User: The target is a DUF4365 domain-containing protein from the FCB group.

Target sequence: MYIFEISAPRGFGEVWAHGHLKGLVPALQKPSKEIDPNYSGQYDFVMDKKIRIEVKASRAVDFESNEPLYVKALSSDSPKRFNMNFQQLKTYCCDVFIWVAVWRNEIKYWVLSSHEVENDANYSPGQHRGNEGEGQLHLNERNISQYDKYRVASDQLKSAIRKAYKRQMTQTAK

Starting minibinder: MSIRDKILLEIFKGIVREILEIKPNDKEIEERAKKAYEDIFGKSPPPERLALMLLWLHDLYMEAKERKRKREQ

Predicted starting complex, target first:
Amino acid sequence: MYIFEISAPRGFGEVWAHGHLKGLVPALQKPSKEIDPNYSGQYDFVMDKKIRIEVKASRAVDFESNEPLYVKALSSDSPKRFNMNFQQLKTYCCDVFIWVAVWRNEIKYWVLSSHEVENDANYSPGQHRGNEGEGQLHLNERNISQYDKYRVASDQLKSAIRKAYKRQMTQTAK
Amino acid sequence: MSIRDKILLEIFKGIVREILEIKPNDKEIEERAKKAYEDIFGKSPPPERLALMLLWLHDLYMEAKERKRKREQ
């Protein structure tokens, strides 16, 4: 993991989360045109040579703090309000989303089909109609329990991805 | 934060001060983080704990770099 070579302060989500997930689920592979002739960088992983996977990660931080990140990041048992922002949710570019939420003391995972994300009540679609399905979702203390049915332990990620893919195929009747 | 977590954080700040003046080596930093945890907790960090510790070290490093940049303006 080349975490200390990342120059951008917001590098948390992609390099750290991708490296961590790859370690948890070795079956995750880099996408390629050999596997998906239409691939051009629009999703993060492929599994079982067919499941297109997008990863989104966010940190649980004190909603009202201006302190440095290592201070304002919250423990999962903190009574403080938090906000986690998932942006650029391009639901038409993948079959399955893995959401990675990071507290000071633990990491939580959710696995949803793209259809489930696109149709979620808290999902805000993008403003450009030519880019339908590019949107965002804000998790906080009030709404996070709505996603409990998609939450999985880290050792269940592989099976959860397969189950979400099956739901995606049924939900889209392709 | 526990007393042991506070001690670990102070060791991490020391690691950051050393690497701020040189190009970081991720593998060396990982080994130093593991050793610090083992010295304090008496066991190897679980994989997710290690991932969180490396993330905390990165947070501290980025803050230290930003503070240095502002002092040089």
């Amino acid at each position: 993991m080349y975490i200390f070579e990342i120059s951008a302060p917001r590098g948390f989500g992609e390099v750290w989360a991708h490296g961590h997930l790859k370690g948890l689920v070795p079956a995750l592979q880099k996408p390629s045109k050999e596997i998906d002739p239409n691939y051009s960088g629009q999703y993060d992983f492929v599994m079982d040579k067919k499941i297109r996977i997008e990863v989104k990660a966010s940190r649980a931080v004190d909603f009202e703090s201006n302190e440095p990140l290592y201070v304002k990041a919250l423990s999962s048992d903190s009574p403080k309000r938090f906000n986690m922002n998932f942006q650029q949710l391009k639901t038409y570019c993948c079959d399955v989303f893995i959401w990675v939420a990071v507290w000071r003391n633990e990491i939580k995972y959710w696995v949803l089909s793209s259809h489930e994300v696109e149709n979620d009540a808290n999902y805000s679609p993008g403003q450009h109609r030519g880019n339908e399905g590019e949107g965002q979702l804000h998790l906080n203390e009030r709404n996070i329990s709505q996603y409990d049915k998609y939450r999985v332990a880290s050792d269940q990620l592989k099976s959860a991805i397969r189950k979400a893919y099956k739901r995606q195929m049924t939900q889209t009747a392709k | 934060m526990s007393i042991r977590d506070k001690i670990l954080l102070e060791i991490f700040k020391g690691i950051v001060r050393e690497i701020l003046e040189i190009k970081p080596n991720d593998k060396e930093i990982e080994e130093r983080a593991k050793k610090a945890y083992e010295d304090i907790f008496g066991k190897s960090p679980p994989p997710e704990r290690l991932a969180l510790m490396l993330l905390w070290l990165h947070d501290l490093y980025m803050e230290a770099k930003e503070r240095k940049r502002k002092r040089e303006q």

Model: Every structure and binding effect here is a computed prediction, not a measurement.

User: Should the binder's Ala51 to Pro be considered a gain-of-binding variant?

Model: No, it is predicted to lose binding. Proline keeps alanine's contacts with target Trp16 and His20, but hydrogen bonds to target Tyr109 and Ile3 disappear elsewhere. It may strain the binder's third helix, where it sits.

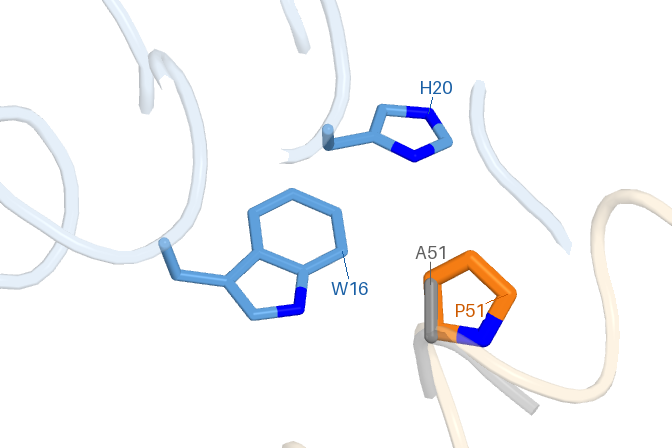
Ala51 to Pro near Trp16 and His20, with the old side chain gray, the new one orange and target residues blue. The close-ups each come from a single predicted structure, whose polar contacts are dashed; the discussion ignores those that don't recur across predictions.

User: Can Glu48 to Leu be regarded as beneficial for engaging the target?

Model: Yes, it is predicted to be beneficial and becomes the parent. This third-helix glutamate touched target His20 and hydrogen-bonded to Tyr109 and Ser154. Leucine instead rests against target Ile107, while binder Asp5 gains a salt bridge to target Arg104. Nonpolar packing may be worth more here than exposed hydrogen bonds.

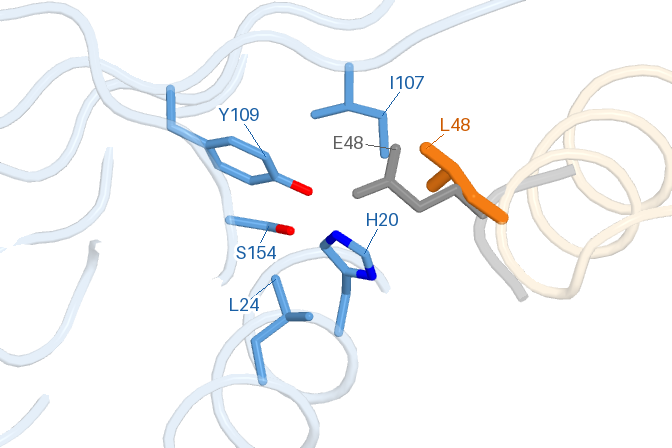
Glu48 to Leu with target His20, Ile107, Tyr109 and Ser154.

User: Does Ala51 to Pro improve affinity in this new parent?

Model: No, predicted affinity drops. Proline presses on target Trp16, which alanine now only grazes, but the Asp5 salt bridge and binder Asp26's contacts with target Phe4 vanish. Helix strain is again plausible.

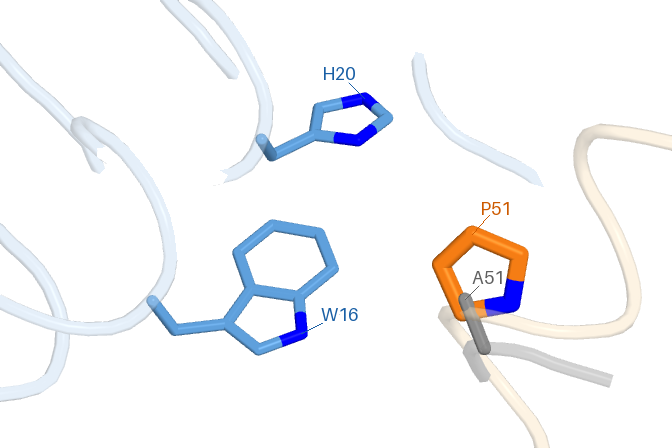
Ala51 to Pro beside target Trp16 and His20.

User: Should Leu60 to Lys count as a gain-of-binding variant?

Model: No, it loses much of its predicted binding. Leucine, on the third helix, lay against target Tyr70. Lysine finds no lasting partner and the binder shifts, suggesting that this ring needs a nonpolar neighbor.

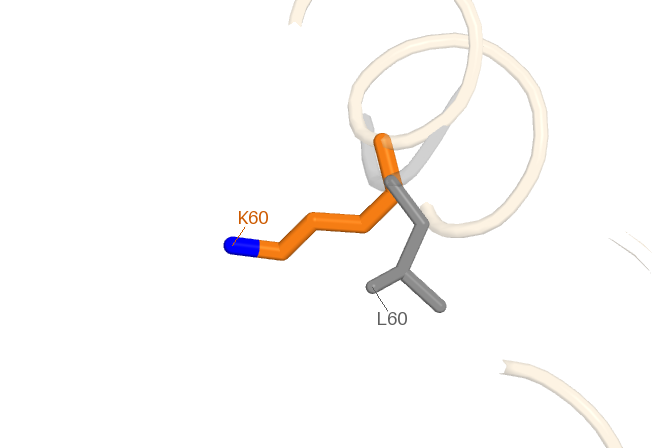
Leu60 to Lys, with the old binder laid onto the new pose and no target residue close enough to draw.

User: Is Leu57 to Gln beneficial for engagement?

Model: No, it is predicted to be detrimental. Both side chains reach target Phe4 from the third helix, but binder Asp26 loses its hydrogen bond to Phe4's backbone. A polar amide probably suits the aromatic ring less well.

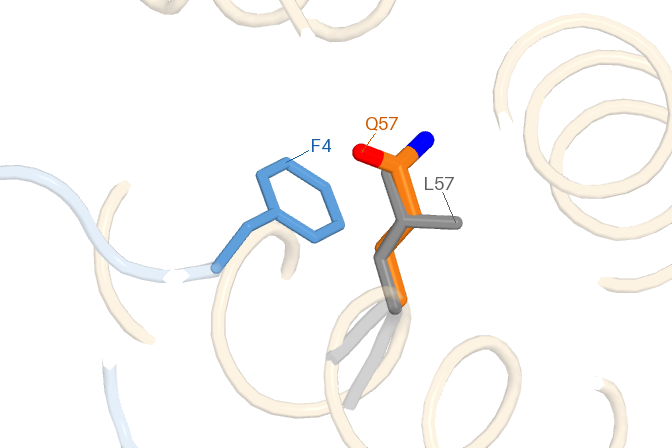
Leu57 to Gln beside target Phe4.

User: Tell me whether Asp59 to Trp improves affinity.

Model: No, predicted affinity drops sharply. This third-helix aspartate formed a salt bridge with target Arg59 and touched Leu69 and Tyr70. With tryptophan, the binder cannot be placed reliably, probably because bulk replaces a matched charge.

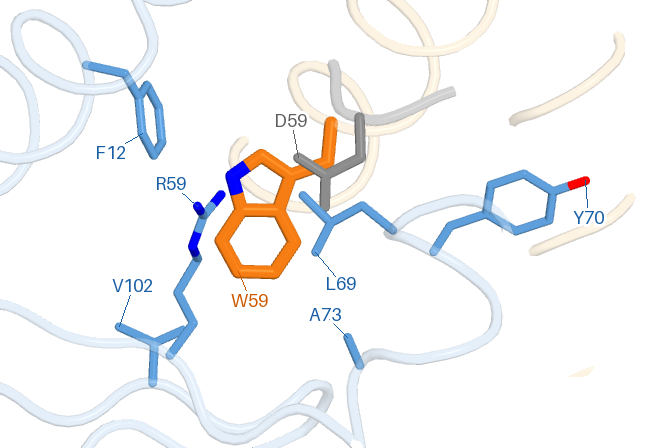
Asp59 to Trp among target Phe12, Arg59, Leu69 and Tyr70.

User: Is Asn25 to Leu with Leu60 to Glu a gain-of-binding variant?

Model: No, the predicted loss is large, and the pose is uncertain. Asn25, in a loop, only brushed target Glu5, whereas Leu60 covered Tyr70. Another charge at 60 is the likelier culprit, but the mutations are not separated.

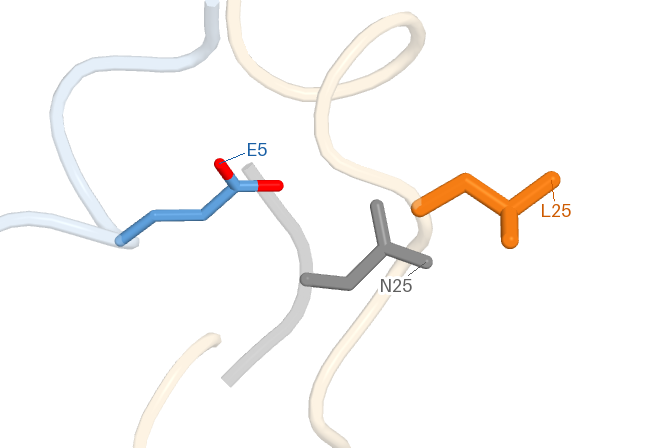
Asn25 to Leu near target Glu5.

User: Can Leu60 to Pro be regarded as beneficial?

Model: No, it is predicted to be highly detrimental, with no dependable pose. Proline is nonpolar, but it probably bends the helix that held leucine against target Tyr70.

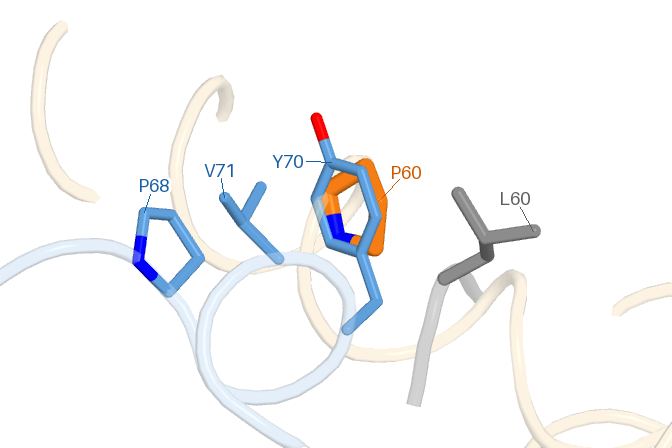
Leu60 to Pro, laid onto the parent's pose, near target Pro68, Tyr70 and Val71.

User: Does Leu54 to Tyr improve affinity?

Model: No, predicted affinity falls steeply. This third-helix leucine only skimmed target Phe4, yet tyrosine leaves the binder's placement unresolved. The larger ring may not fit comfortably.

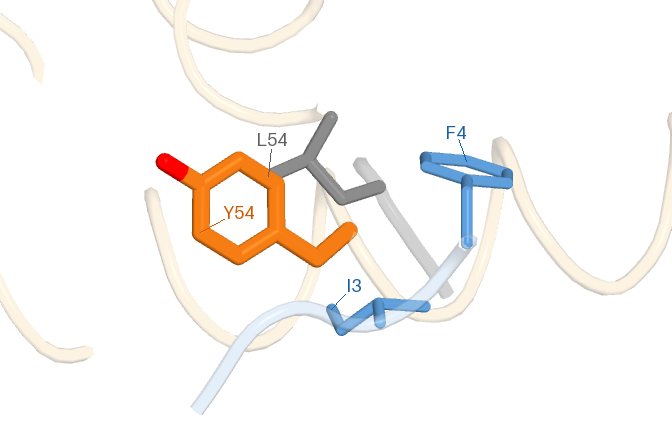
Leu54 to Tyr near target Ile3 and Phe4.

User: Should Glu63 to Asp be considered a gain-of-binding variant?

Model: No, predicted binding is about neutral, so the parent stays. The shorter acid still meets target Pro68 and Tyr70 from the third helix. The Asp5 salt bridge disappears, which suggests it is dispensable.

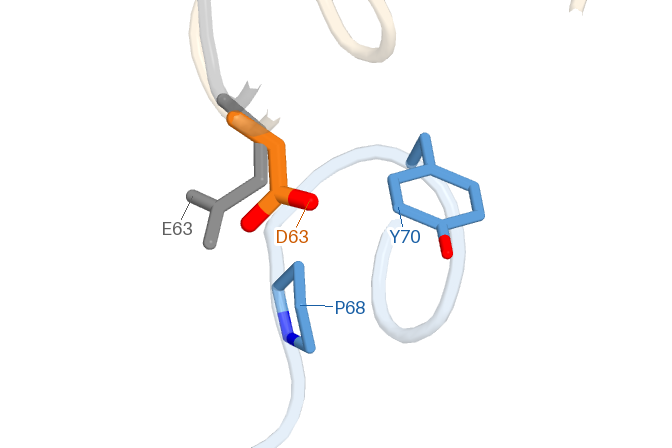
Glu63 to Asp beside target Pro68 and Tyr70.

User: Is Ala51 to Ser beneficial for engagement?

Model: No, it is predicted to be strongly detrimental. Where alanine made little contact, serine hydrogen-bonds to target His20 and, through backbone, Trp16. However, binder Leu48 leaves target Ile107, and Leu52 and Asp5 leave target Arg104. The new bonds may pull the helix away from better packing.

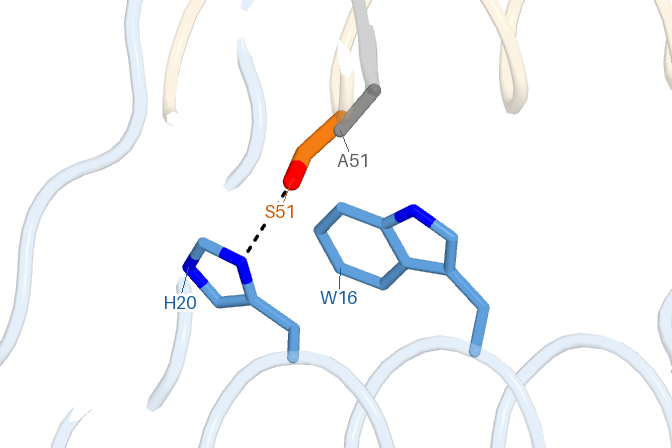
Ala51 to Ser with target Trp16 and His20.

User: Do Glu30 to Asp and Leu52 to Arg together improve affinity?

Model: No, predicted affinity drops greatly, and no reliable pose emerges. Glu30, on the second helix, hardly met target Met1. Leu52, on the third, nestled among target Trp16 and Arg104 through Ile107. Burying a positive charge beside Arg104 could explain the loss, though neither mutation is tested alone.

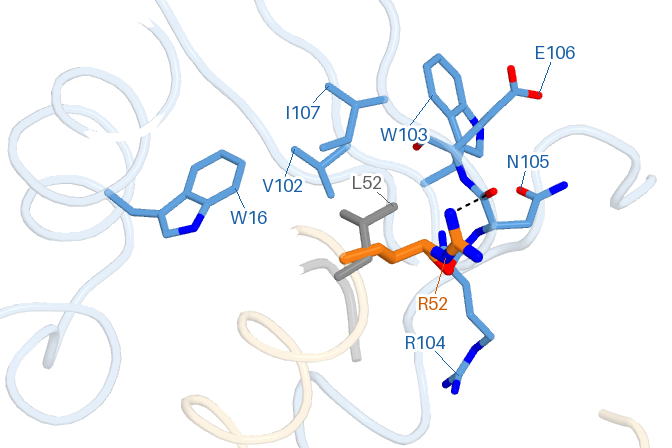
Leu52 to Arg among target Trp16 and Val102 through Ile107.

User: Does Leu54 to Tyr with Arg67 to Lys gain binding?

Model: No, it loses predicted binding heavily. Tyrosine now contacts target Met1, Ile3 and Phe4 and hydrogen-bonds to Met1's backbone. Lysine, further along the helix, gives up arginine's faint contact with target Pro68 and Tyr70. The binder also loses contacts with target Ile107 and Arg104. Tyr54 fared as badly alone, so it is the main suspect.

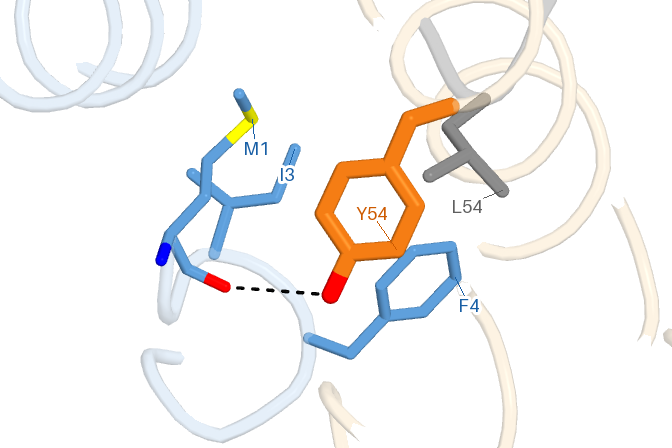
Leu54 to Tyr with target Met1, Ile3 and Phe4.

User: Can Glu30 to Lys with Leu48 to Tyr be regarded as beneficial?

Model: No, the pair is predicted to be very detrimental. Lys30 has no persistent target contact, and Tyr48 only brushes target His20, Asn105 and Ile107. Binder Ala51 settles against target Trp16 and His20, but Trp56 loses its hydrogen bond to target Tyr70's backbone. Tyrosine may be too bulky, although the charge reversal could contribute.

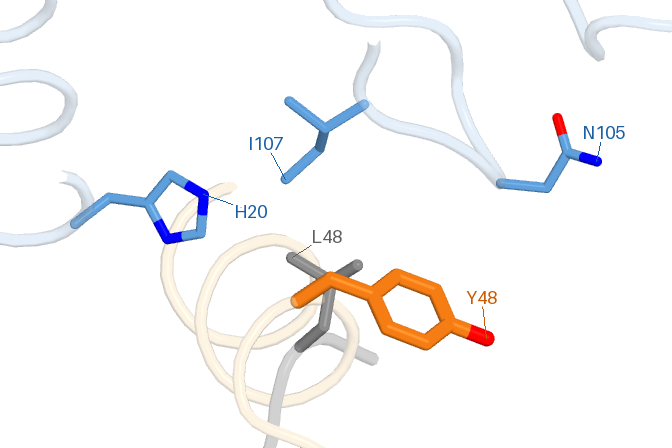
Leu48 to Tyr near target His20, Asn105 and Ile107.

User: Tell me whether Ile22 to Asn improves affinity.

Model: Yes, predicted affinity improves, making this the parent. Neither residue at this first-helix position holds on to the target. Binder His58 gains a hydrogen bond to target Ile6's backbone, while Pro24 and Asp26 release target Phe4. The effect seems indirect, and the contacts do not clearly explain it.

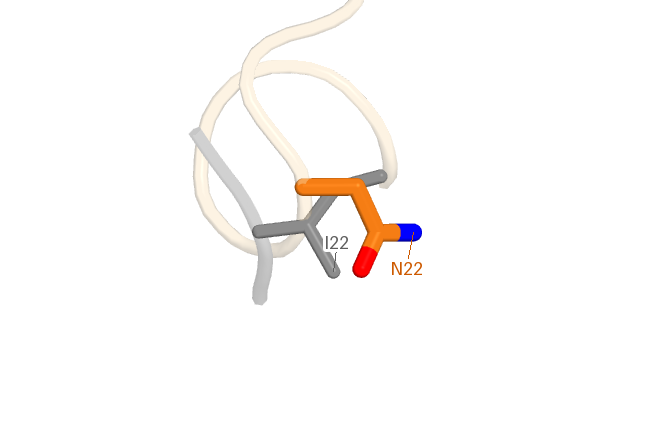
Ile22 to Asn, with no target residue close enough to draw.

User: Is Pro24 to Asp with Leu55 to Ala a gain-of-binding variant?

Model: No, predicted binding falls a long way, and the pose becomes doubtful. Pro24, in a loop, made a backbone hydrogen bond with target Tyr2. Leu55, on the third helix, lay against target Phe12, Trp16 and Arg59. Alanine probably leaves a cavity, but either mutation could be responsible.

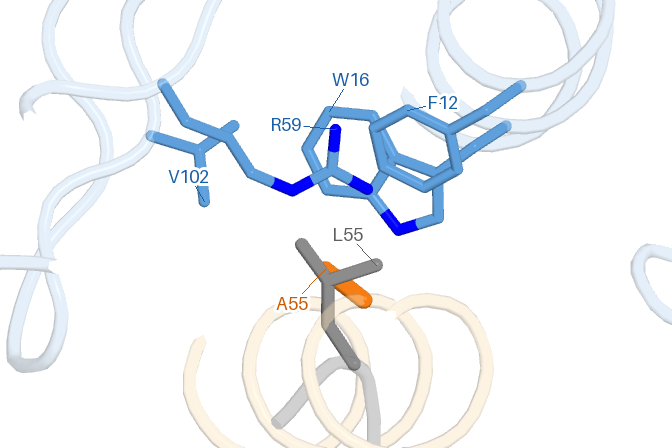
Leu55 to Ala among target Phe12, Trp16, Arg59 and Val102.

User: Are Pro47 to Glu and Leu60 to Val together beneficial?

Model: Yes, they are predicted to be beneficial, and both enter the parent. Valine preserves leucine's nonpolar contact with target Tyr70. Position 47, early in the third helix, stays clear of the target, though glutamate might favor the helix. The contacts do not reveal which mutation helps.

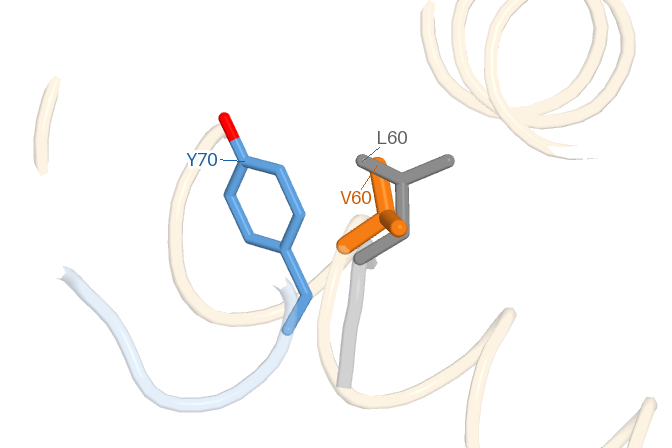
Leu60 to Val beside target Tyr70.

User: Do Ile15 to Leu and Asp26 to Ser improve affinity?

Model: No, predicted affinity is steady, and neither is kept. Position 15, on the first helix, remains off the interface. Serine, on the second, drops aspartate's contact with target Glu5, while binder His58 picks up target Ile3. These peripheral changes may matter little or cancel out.

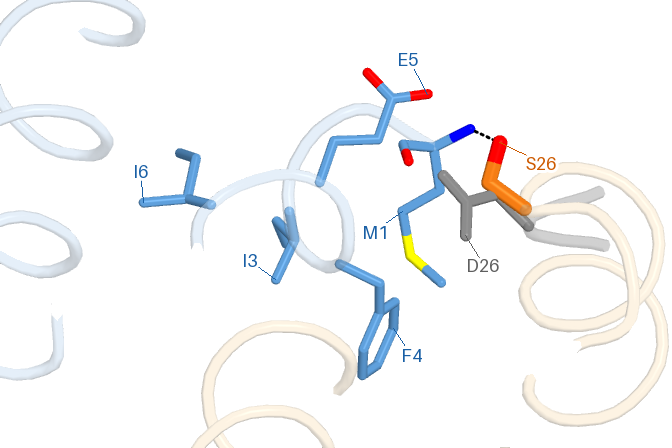
Asp26 to Ser near target Met1, Ile3, Phe4, Glu5 and Ile6.

User: Which design is best overall?

Model: The one combining Ile22 to Asn, Pro47 to Glu, Glu48 to Leu and Leu60 to Val. It is predicted to bind far better than the start, with a confidently modeled interface.

Final sequence: MSIRDKILLEIFKGIVREILENKPNDKEIEERAKKAYEDIFGKSPPELRLALMLLWLHDVYMEAKERKRKREQ

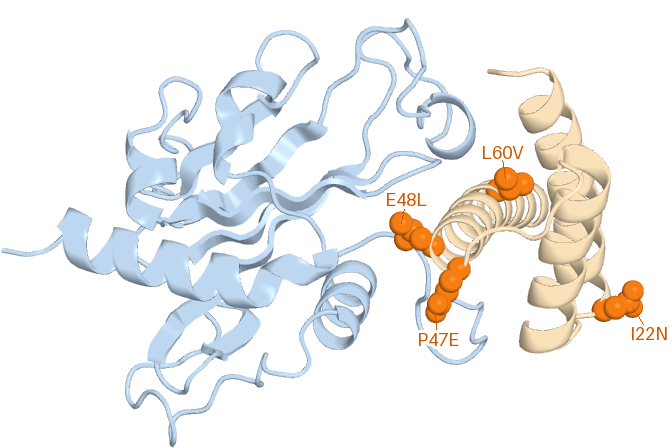
The whole final complex, with the target pale blue, the binder pale orange and side chains that differ from the start as orange spheres.

User: What does this target want from a binder?

Model: The predictions favor an unbroken third helix with a mostly nonpolar face. Binder Leu48 and Leu52 cover the patch around target Ile107, Leu55 meets target Phe12 and Trp16, and Trp56 and Val60 lie against target Tyr70. Binder Asp59 supplies the charge opposite target Arg59, and either acid serves at 63. Alanine is preferred at 51 and leucine at 54 and 57.

They disfavor proline at 51 or 60, serine at 51, tyrosine at 54, glutamine at 57, tryptophan at 59 and charge at 60. Paired mutations also caution, less firmly, against tyrosine at 48, arginine at 52 and alanine at 55. Extra hydrogen bonds appear not to make up for disturbed packing.